Client: What is the target, and where is the site?

Consultant: It is a DUF3284 domain-containing protein from Mucilaginibacter, possibly just one domain of it. The site is mostly a surface of strands, mixing aromatic and polar side chains, with loops alongside.

Client: Here is the target: MATVDTLHSHQYQHFEDLQLSAKEIYTMLEDMVKEYQYPDVTFSRVNMKEGNILSASREYLVISRKRHNFYVCAAPFGKSFFISWYHMEDANTTANITAKIPLVGQSMAKGMESKTYFQLDSELMFTNSINMIIKMAIEKVKATHGFTRENAQ

And the starting minibinder, our first working design: SELKKLLAYLMQNGKVRVEGDSIIFESEDGKIVVTLTADDLKKDLSFGAMIYDLLWFFGNFKAAELVNKIAEEN

Predicted complex (target, then binder):
């Protein structure tokens, strides 16, 4: 396999003795992200399944901007439920192609492999915001279903 | 946690297999081996959920279903 995506983080929240609607969670997240009006944000759904067995599939909400992808899963586990999210970044194929050109590619590849200060700052704003929004949605779920810190303890 | 990081690393860069009611995580060179037994997975439902989530995300579906079955039975 030539391309390896980067896993920046994985976080999850477990809800004991509670069953939630994944569709409602995904809709809430989409609406909350849209409210912040970030440019170039897209939403998609990805199903991961074992062969052709539909009962063994899992649907992920994917929140994407440029090369950053947040895979969100809301799913049951036994009598409980969890919400998890993975911050992934697509591999930089342009830099990889340039680095394979012998004499010229090294100089160009270093420039293209290095993120500019403004690119890094913009990416951090987006990724930090998505992490914050997901955490806010989790707190909203806790409040709606009586899972305050006092009740959950 | 450090265990979560190790298991995620092994799922991405090693092998995962099921033996009986246990899940074996093994590095590519075989030098690192971690075993999660059914008892390990029963002790903490939140830990079980985390393992189930990671296993599924990285495509270890048989191991993930074992974890879920253990949770459903307990």
């Amino acid at each position: 396999m030539a391309t390896v995506d980067t896993l920046h983080s994985h976080q999850y929240q477990h809800f004991e003795d509670l069953q939630l609607s994944a569709k409602e969670i995904y809709t809430m997240l989409e609406d909350m992200v849209k409210e912040y009006q970030y440019p170039d944000v897209t939403f998609s759904r990805v199903n991961m399944k074992e062969g052709n067995i539909l009962s063994a599939s899992r649907e992920y909400l994917v929140i994407s901007r440029k090369r950053h992808n947040f895979y969100v899963c809301a799913a049951p586990f036994g009598k409980s439920f969890f919400i998890s999210w993975y911050h992934m970044e697509d591999a930089n194929t342009t830099a990889n192609i340039t680095a394979k050109i012998p004499l010229v590619g090294q100089s160009m590849a270093k420039g293209m492999e290095s993120k500019t200060y403004f690119q890094l700052d913009s990416e951090l704003m987006f990724t930090n915001s998505i992490n914050m929004i997901i955490k806010m949605a989790i707190e909203k779920v806790k409040a709606t279903h009586g899972f305050t810190r006092e009740n959950a303890q | 946690s450090e265990l979560k990081k190790l298991l995620a690393y092994l799922m991405q860069n090693g092998k995962v297999r099921v033996e009986g009611d246990s899940i074996i995580f093994e590095s590519e060179d075989g030098k690192i081996v971690v075993t999660l037994t059914a008892d390990d997975l029963k002790k903490d439902l939140s830990f079980g959920a985390m393992i189930y989530d990671l296993l599924w995300f990285f495509g270890n579906f048989k191991a993930a279903e074992l974890v879920n079955k253990i949770a459903e039975e307990n």

Consultant: The binder meets the site mainly through its third and fourth helices. All structures and outcomes here are computed predictions, untested by experiment.

Client: Would p.Asp53Gln with p.Val67Met in the binder tighten or loosen the grip?

Consultant: Loosen it greatly, by prediction, leaving no reliable pose. Asp53, in helix 3, hydrogen-bonds to target His10, Ser84 and Tyr86 and forms a salt bridge with Arg58. Glutamine is longer and uncharged, so it may break that network, though methionine could also crowd target Phe77, where Val67 rests.

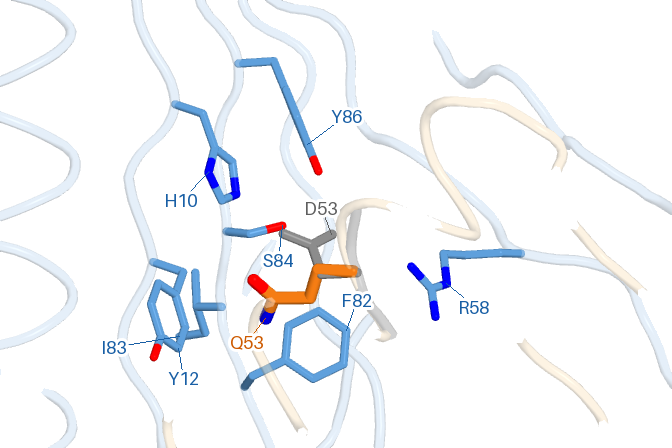
p.Asp53Gln on the earlier pose near target His10, Arg58 and Tyr86, with the old side chain gray, the new orange and target residues blue. These views use one predicted model apiece and draw its polar contacts as dashes; only those that persist from model to model count as bonds in the text.

Client: Gain, loss or no change from p.Phe57Ile with p.Ala71Leu?

Consultant: A large predicted loss, with no convincing placement. Phe57, in helix 3, nestles among target Met48, Tyr60, Tyr71, Tyr86 and Met88. Branched isoleucine may fill that aromatic pocket poorly, while leucine adds bulk where Ala71 meets target Phe77.

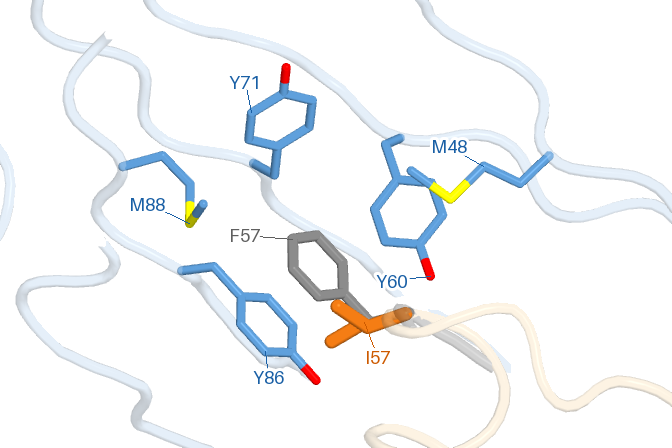
p.Phe57Ile on the earlier pose, among target Met48, Tyr60, Tyr71, Tyr86 and Met88.

Client: Is p.Ala49Thr with p.Phe57Tyr affinity-enhancing, affinity-reducing or neutral?

Consultant: Strongly affinity-reducing in the model, which cannot settle on a complex. Tyrosine keeps the ring but brings a hydroxyl into a largely hydrophobic pocket. Threonine enlarges Ala49, which lies against target Phe77. Either could be responsible.

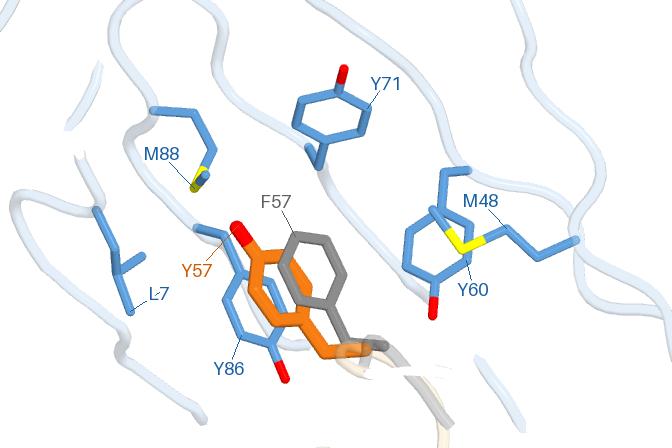
p.Phe57Tyr on the earlier pose, near target Tyr60, Tyr71 and Met88.

Client: Is combining p.Leu10Gln, p.Asp53Glu and p.Phe61Asp bad news for binding?

Consultant: Yes, predicted binding suffers badly, and the pose is uncertain. Glutamate keeps Asp53's charge but may overreach its partners. Aspartate replaces a ring lying on target Lys49 and Glu50, and might repel the latter. Binder Leu10 has no consistent target contact.

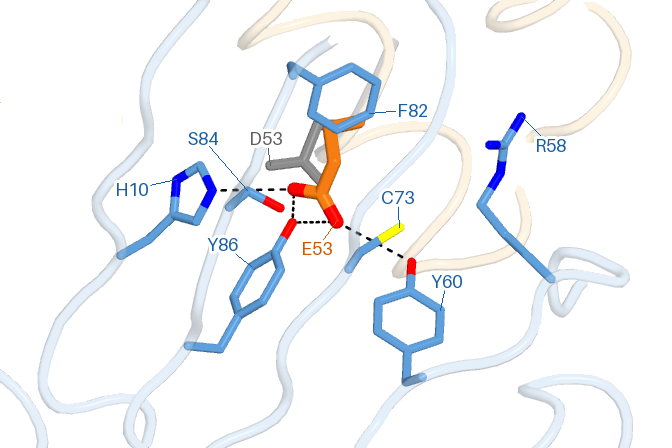
p.Asp53Glu near target His10, Arg58, Ser84 and Tyr86.

Client: Should p.Asp53Glu with p.Glu72Gln be considered a gain-of-binding mutant?

Consultant: No, it is predicted to lose heavily, with no dependable pose. Glu72 only rests against target Gly78, and glutamine is similar in size. That points toward position 53, where charge alone seems insufficient.

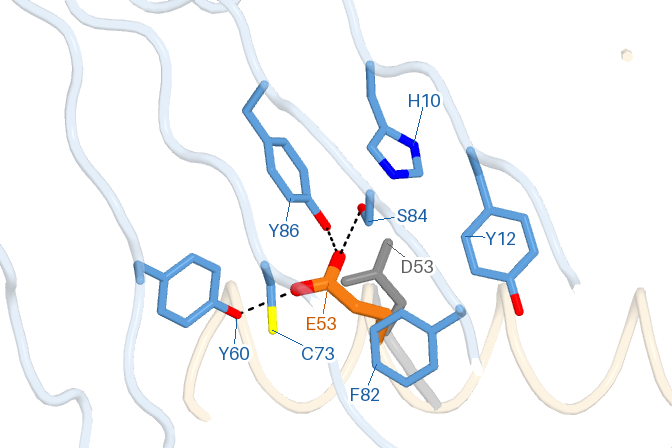
p.Asp53Glu beside target His10, Phe82, Ser84 and Tyr86.

Client: Would p.Leu7Glu, p.Met50Phe and p.Asp53Glu tighten or loosen the grip?

Consultant: Loosen it sharply, the model says, with no clear docking. Binder Leu7 makes no lasting target contact, and Met50 leans on target Tyr12. Since glutamate at 53 is again present, this says little about the other mutations.

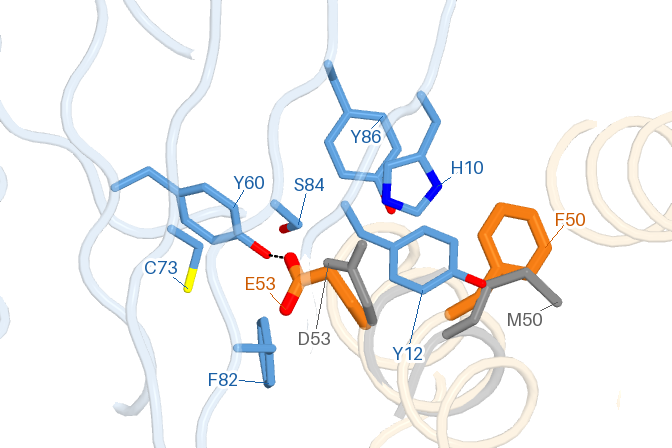
p.Asp53Glu and p.Met50Phe near target His10, Tyr12 and Tyr86.

Client: Gain, loss or no change from p.Gly48Leu, p.Asp53Tyr and p.Phe57Val?

Consultant: A steep predicted loss, without a trustworthy complex. Tyrosine puts a bulky ring into the polar network, valine probably underfills the pocket, and leucine adds a side chain where Gly48 grazes target Phe77.

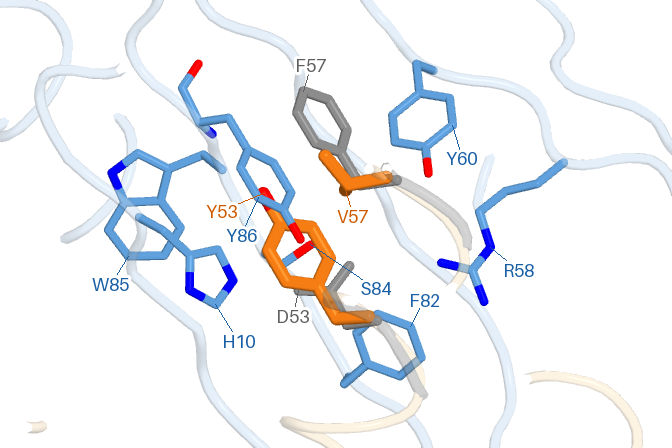
p.Asp53Tyr and p.Phe57Val on the earlier pose, near target Arg58, Tyr60 and Tyr86.

Client: How would you classify p.Leu45Thr, p.Phe61Tyr and p.Glu72Asp together?

Consultant: Affinity-enhancing, by prediction, so this becomes the working design. Thr45 keeps leucine's contacts with target His14 and Phe77, Tyr61 stays on Lys49 and Glu50, and Asp72 only brushes Gly78 and Lys79. Added hydroxyls may suit these partly polar surroundings, but the contacts don't explain the gain or single out a mutation.

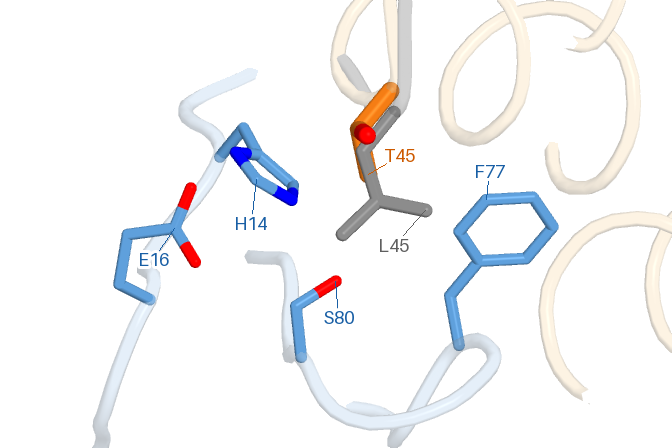
p.Leu45Thr beside target His14, Glu16, Phe77 and Ser80.

Client: On that background, is p.Asp53Glu with p.Trp56Tyr bad news?

Consultant: Yes, modelled binding falls drastically, and no firm pose emerges. Asp53's hydrogen bonds are again at stake, and tyrosine offers less surface than Trp56, which lies across target Arg58 and Tyr60.

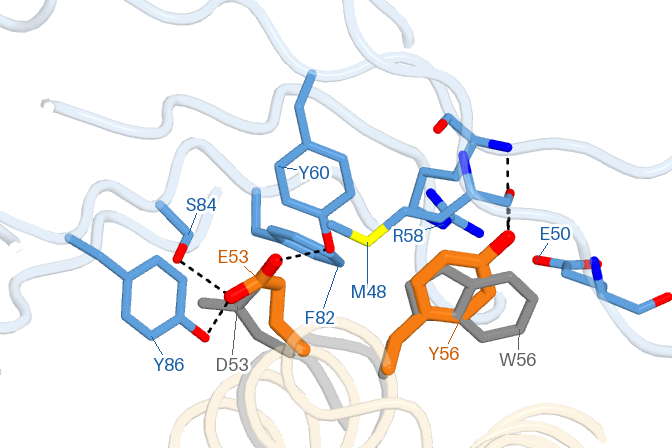
p.Asp53Glu and p.Trp56Tyr near target Arg58, Tyr60 and Tyr86.

Client: Do p.Ser46Asp, p.Leu54Arg and p.Asp72Glu make a gain-of-binding mutant?

Consultant: No, it loses predicted binding. Asp46 keeps serine's hydrogen bonds to target Tyr12 but loses contact with His14. Arg54 adds a hydrogen bond to target His10, while binder Lys4 loses its bonds to that residue, so this may be merely an exchange. Glu72 settles against target Gly78.

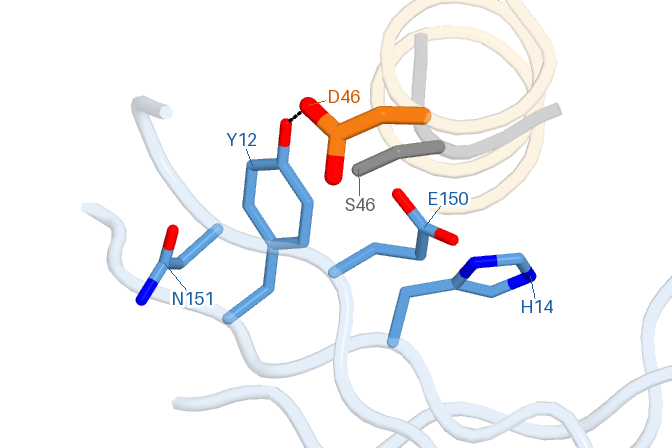
p.Ser46Asp near target Tyr12 and His14.

Client: Would p.Ala49Gly, p.Tyr52Phe and p.Leu54Arg tighten or loosen the grip?

Consultant: Loosen it, the prediction says. Gly49 only skims target Phe77, and glycine tends to destabilize helices. Phe52 loses tyrosine's hydrogen bond to target Arg58 and its contact with Phe82. Arg54 again takes over from Lys4 at target His10, and binder Ser46 loses its backbone bond to Tyr12.

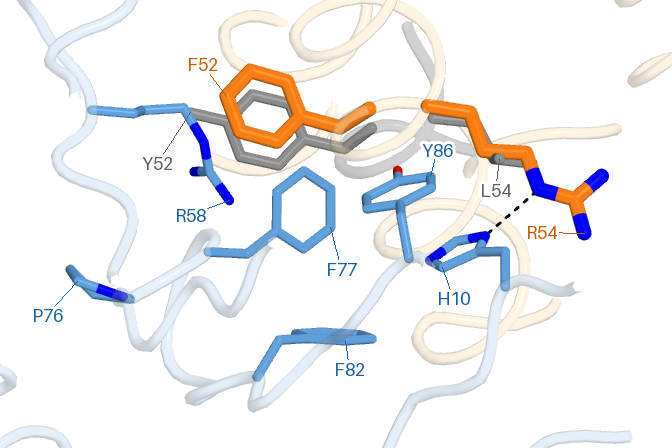
p.Tyr52Phe and p.Leu54Arg near target His10, Arg58, Phe77 and Phe82.

Client: Gain, loss or no change from p.Tyr52Gln with p.Phe57Trp?

Consultant: A severe computed loss, with the placement unresolved. Glutamine gives up the ring that lies against target Arg58, Phe77 and Phe82, and tryptophan may be too large for Phe57's pocket.

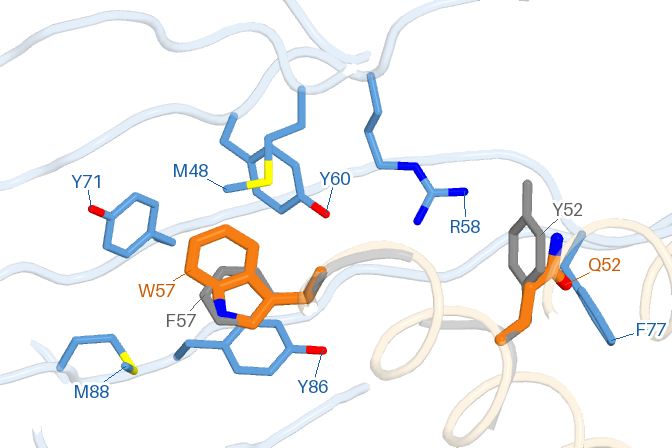
p.Phe57Trp and p.Tyr52Gln on the earlier pose, near target Arg58, Tyr60, Phe77 and Tyr86.

Client: Is p.Gln12Glu with p.Asp72Glu affinity-enhancing, affinity-reducing or neutral?

Consultant: About neutral, by prediction, so the working design stands. Gln12, in helix 1, just reaches target Asp5, Leu7 and Met88, whereas glutamate holds no stable contact. Glu72 rests on target Gly78. Both positions look peripheral.

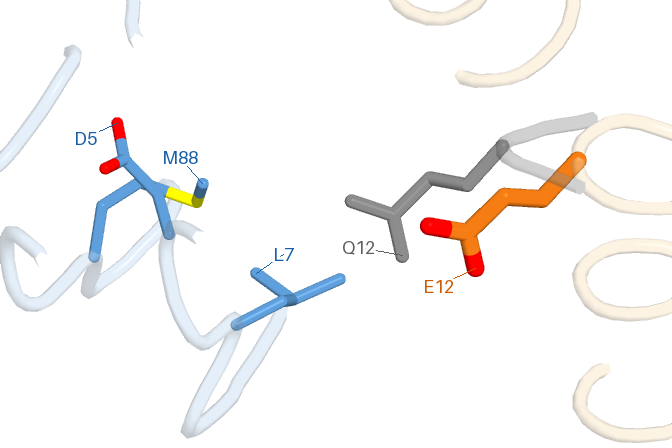
p.Gln12Glu near target Asp5, Leu7 and Met88.

Client: Is p.Ser46Asp with p.Asp72Glu bad news for binding?

Consultant: Yes, predicted binding suffers. Asp46 again holds target Tyr12 but loses His14, and binder Thr45 slips off target Phe77. Since Glu72 was tolerated in the previous mutant, aspartate is the likelier cause, perhaps fitting less well than small, neutral serine.

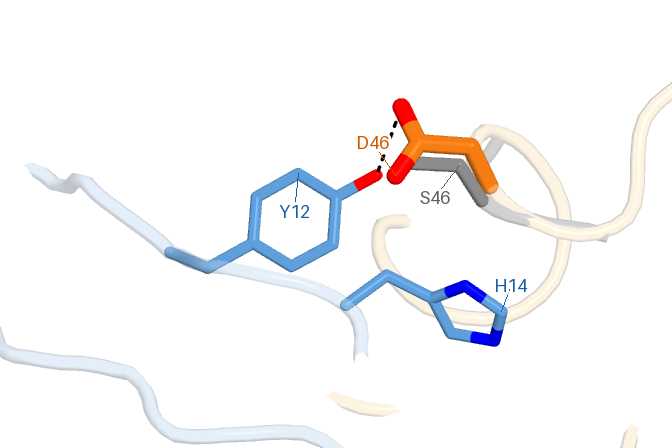
p.Ser46Asp with target Tyr12 and His14.

Client: Should p.Met50Phe with p.Leu54Arg be considered a gain-of-binding mutant?

Consultant: Yes, a large predicted gain, making it the working design. Phe50 contacts both target His10 and Tyr12, where methionine reached only Tyr12. Arg54 hydrogen-bonds to His10 and gives up leucine's contacts with Tyr86. Binder Asp53 adds a backbone bond to target Arg58, though Lys4 releases His10 and Trp56 leaves Tyr60. A ring and an arginine may enclose the histidine well together. Each appeared earlier in weaker mutants, but neither is tested alone.

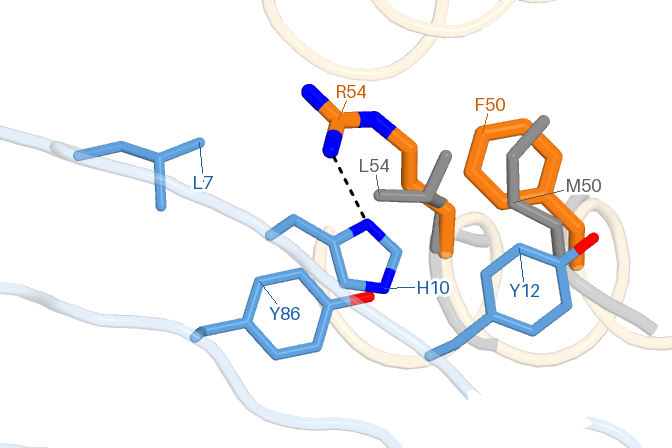
p.Leu54Arg and p.Met50Phe near target Leu7, His10, Tyr12 and Tyr86.

Client: Would p.Phe50Ser, p.Phe57Asn and p.Tyr61Asp tighten or loosen that grip?

Consultant: Loosen it enormously, in a prediction with no credible pose. Small polar groups replace the rings on target His10 and Tyr12, in the hydrophobic pocket, and on Lys49 and Glu50, presumably stripping away much of the packing.

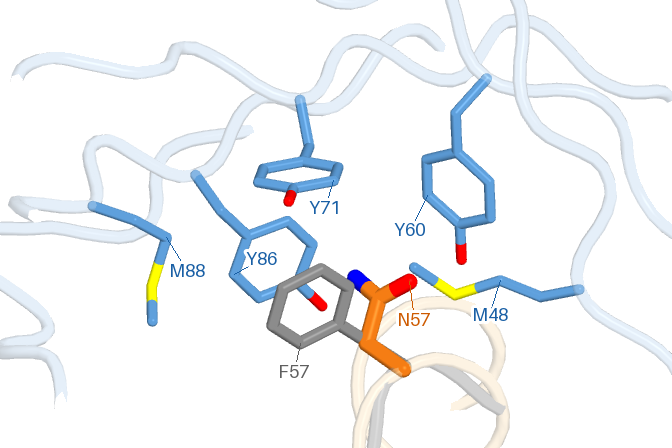
p.Phe57Asn on the earlier pose, among target Met48, Tyr60, Tyr71, Tyr86 and Met88.

Client: Gain, loss or no change from p.Phe47Asn, p.Asp53Tyr and p.Lys62His?

Consultant: A major predicted loss, with the docking in doubt. Phe47 and Lys62 only graze target Tyr12 and Glu50, respectively. Losing Asp53's charge and compact shape is the likeliest cause, although Phe47 might also support the binder's fold.

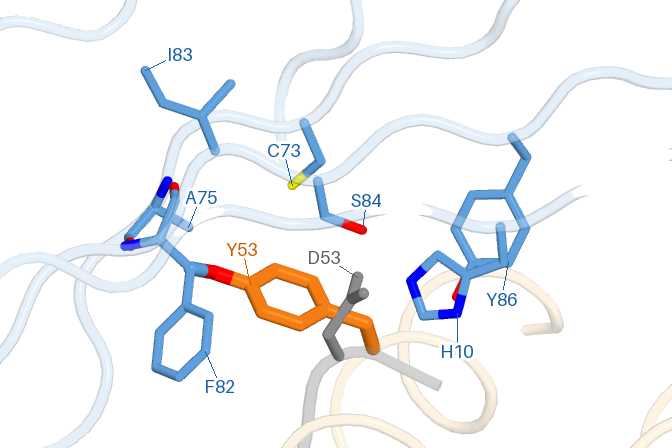
p.Asp53Tyr near target His10, Phe82, Ser84 and Tyr86.

Client: Which design comes out best?

Consultant: The one carrying p.Leu45Thr, p.Met50Phe, p.Leu54Arg, p.Phe61Tyr and p.Glu72Asp. It is predicted to bind far better than the start, with a confidently modelled interface. Its sequence is: SELKKLLAYLMQNGKVRVEGDSIIFESEDGKIVVTLTADDLKKDTSFGAFIYDRLWFFGNYKAAELVNKIADEN

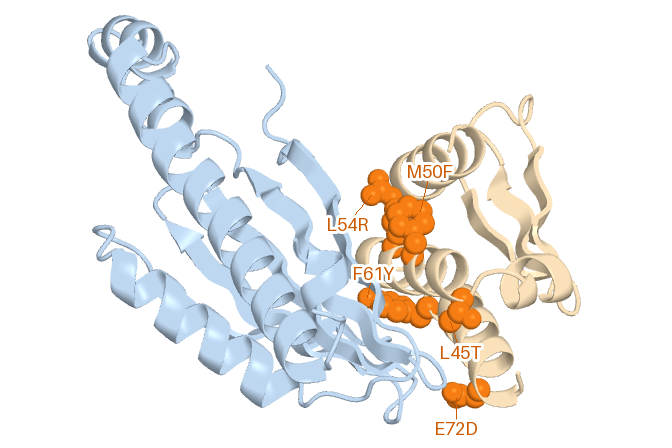
The final complex, target pale blue and binder pale orange, with side chains that differ from the start as orange spheres.

Client: So what does this target want from a binder?

Consultant: The predictions favor an interface centered on helix 3. Asp53 supplies a short acid for target His10, Arg58, Ser84 and Tyr86, and Phe57 a plain ring for the methionine and tyrosine pocket. Every mutant altering either fares far worse, though always alongside other mutations.

Around them, the predictions favor Phe50 with Arg54 at target His10, Tyr52's ring and hydroxyl at Arg58, a broad Trp56 nearby, and small, neutral Ser46 at Tyr12 and His14. Compact Thr45, Ala49, Val67 and Ala71 surround target Phe77, while Tyr61 covers Lys49 and Glu50. Binder position 72 appears to accept either acid.

They argue against lengthening or neutralizing Asp53, resizing Phe57 or making it polar, placing aspartate at 46, and trading interface rings for small polar side chains.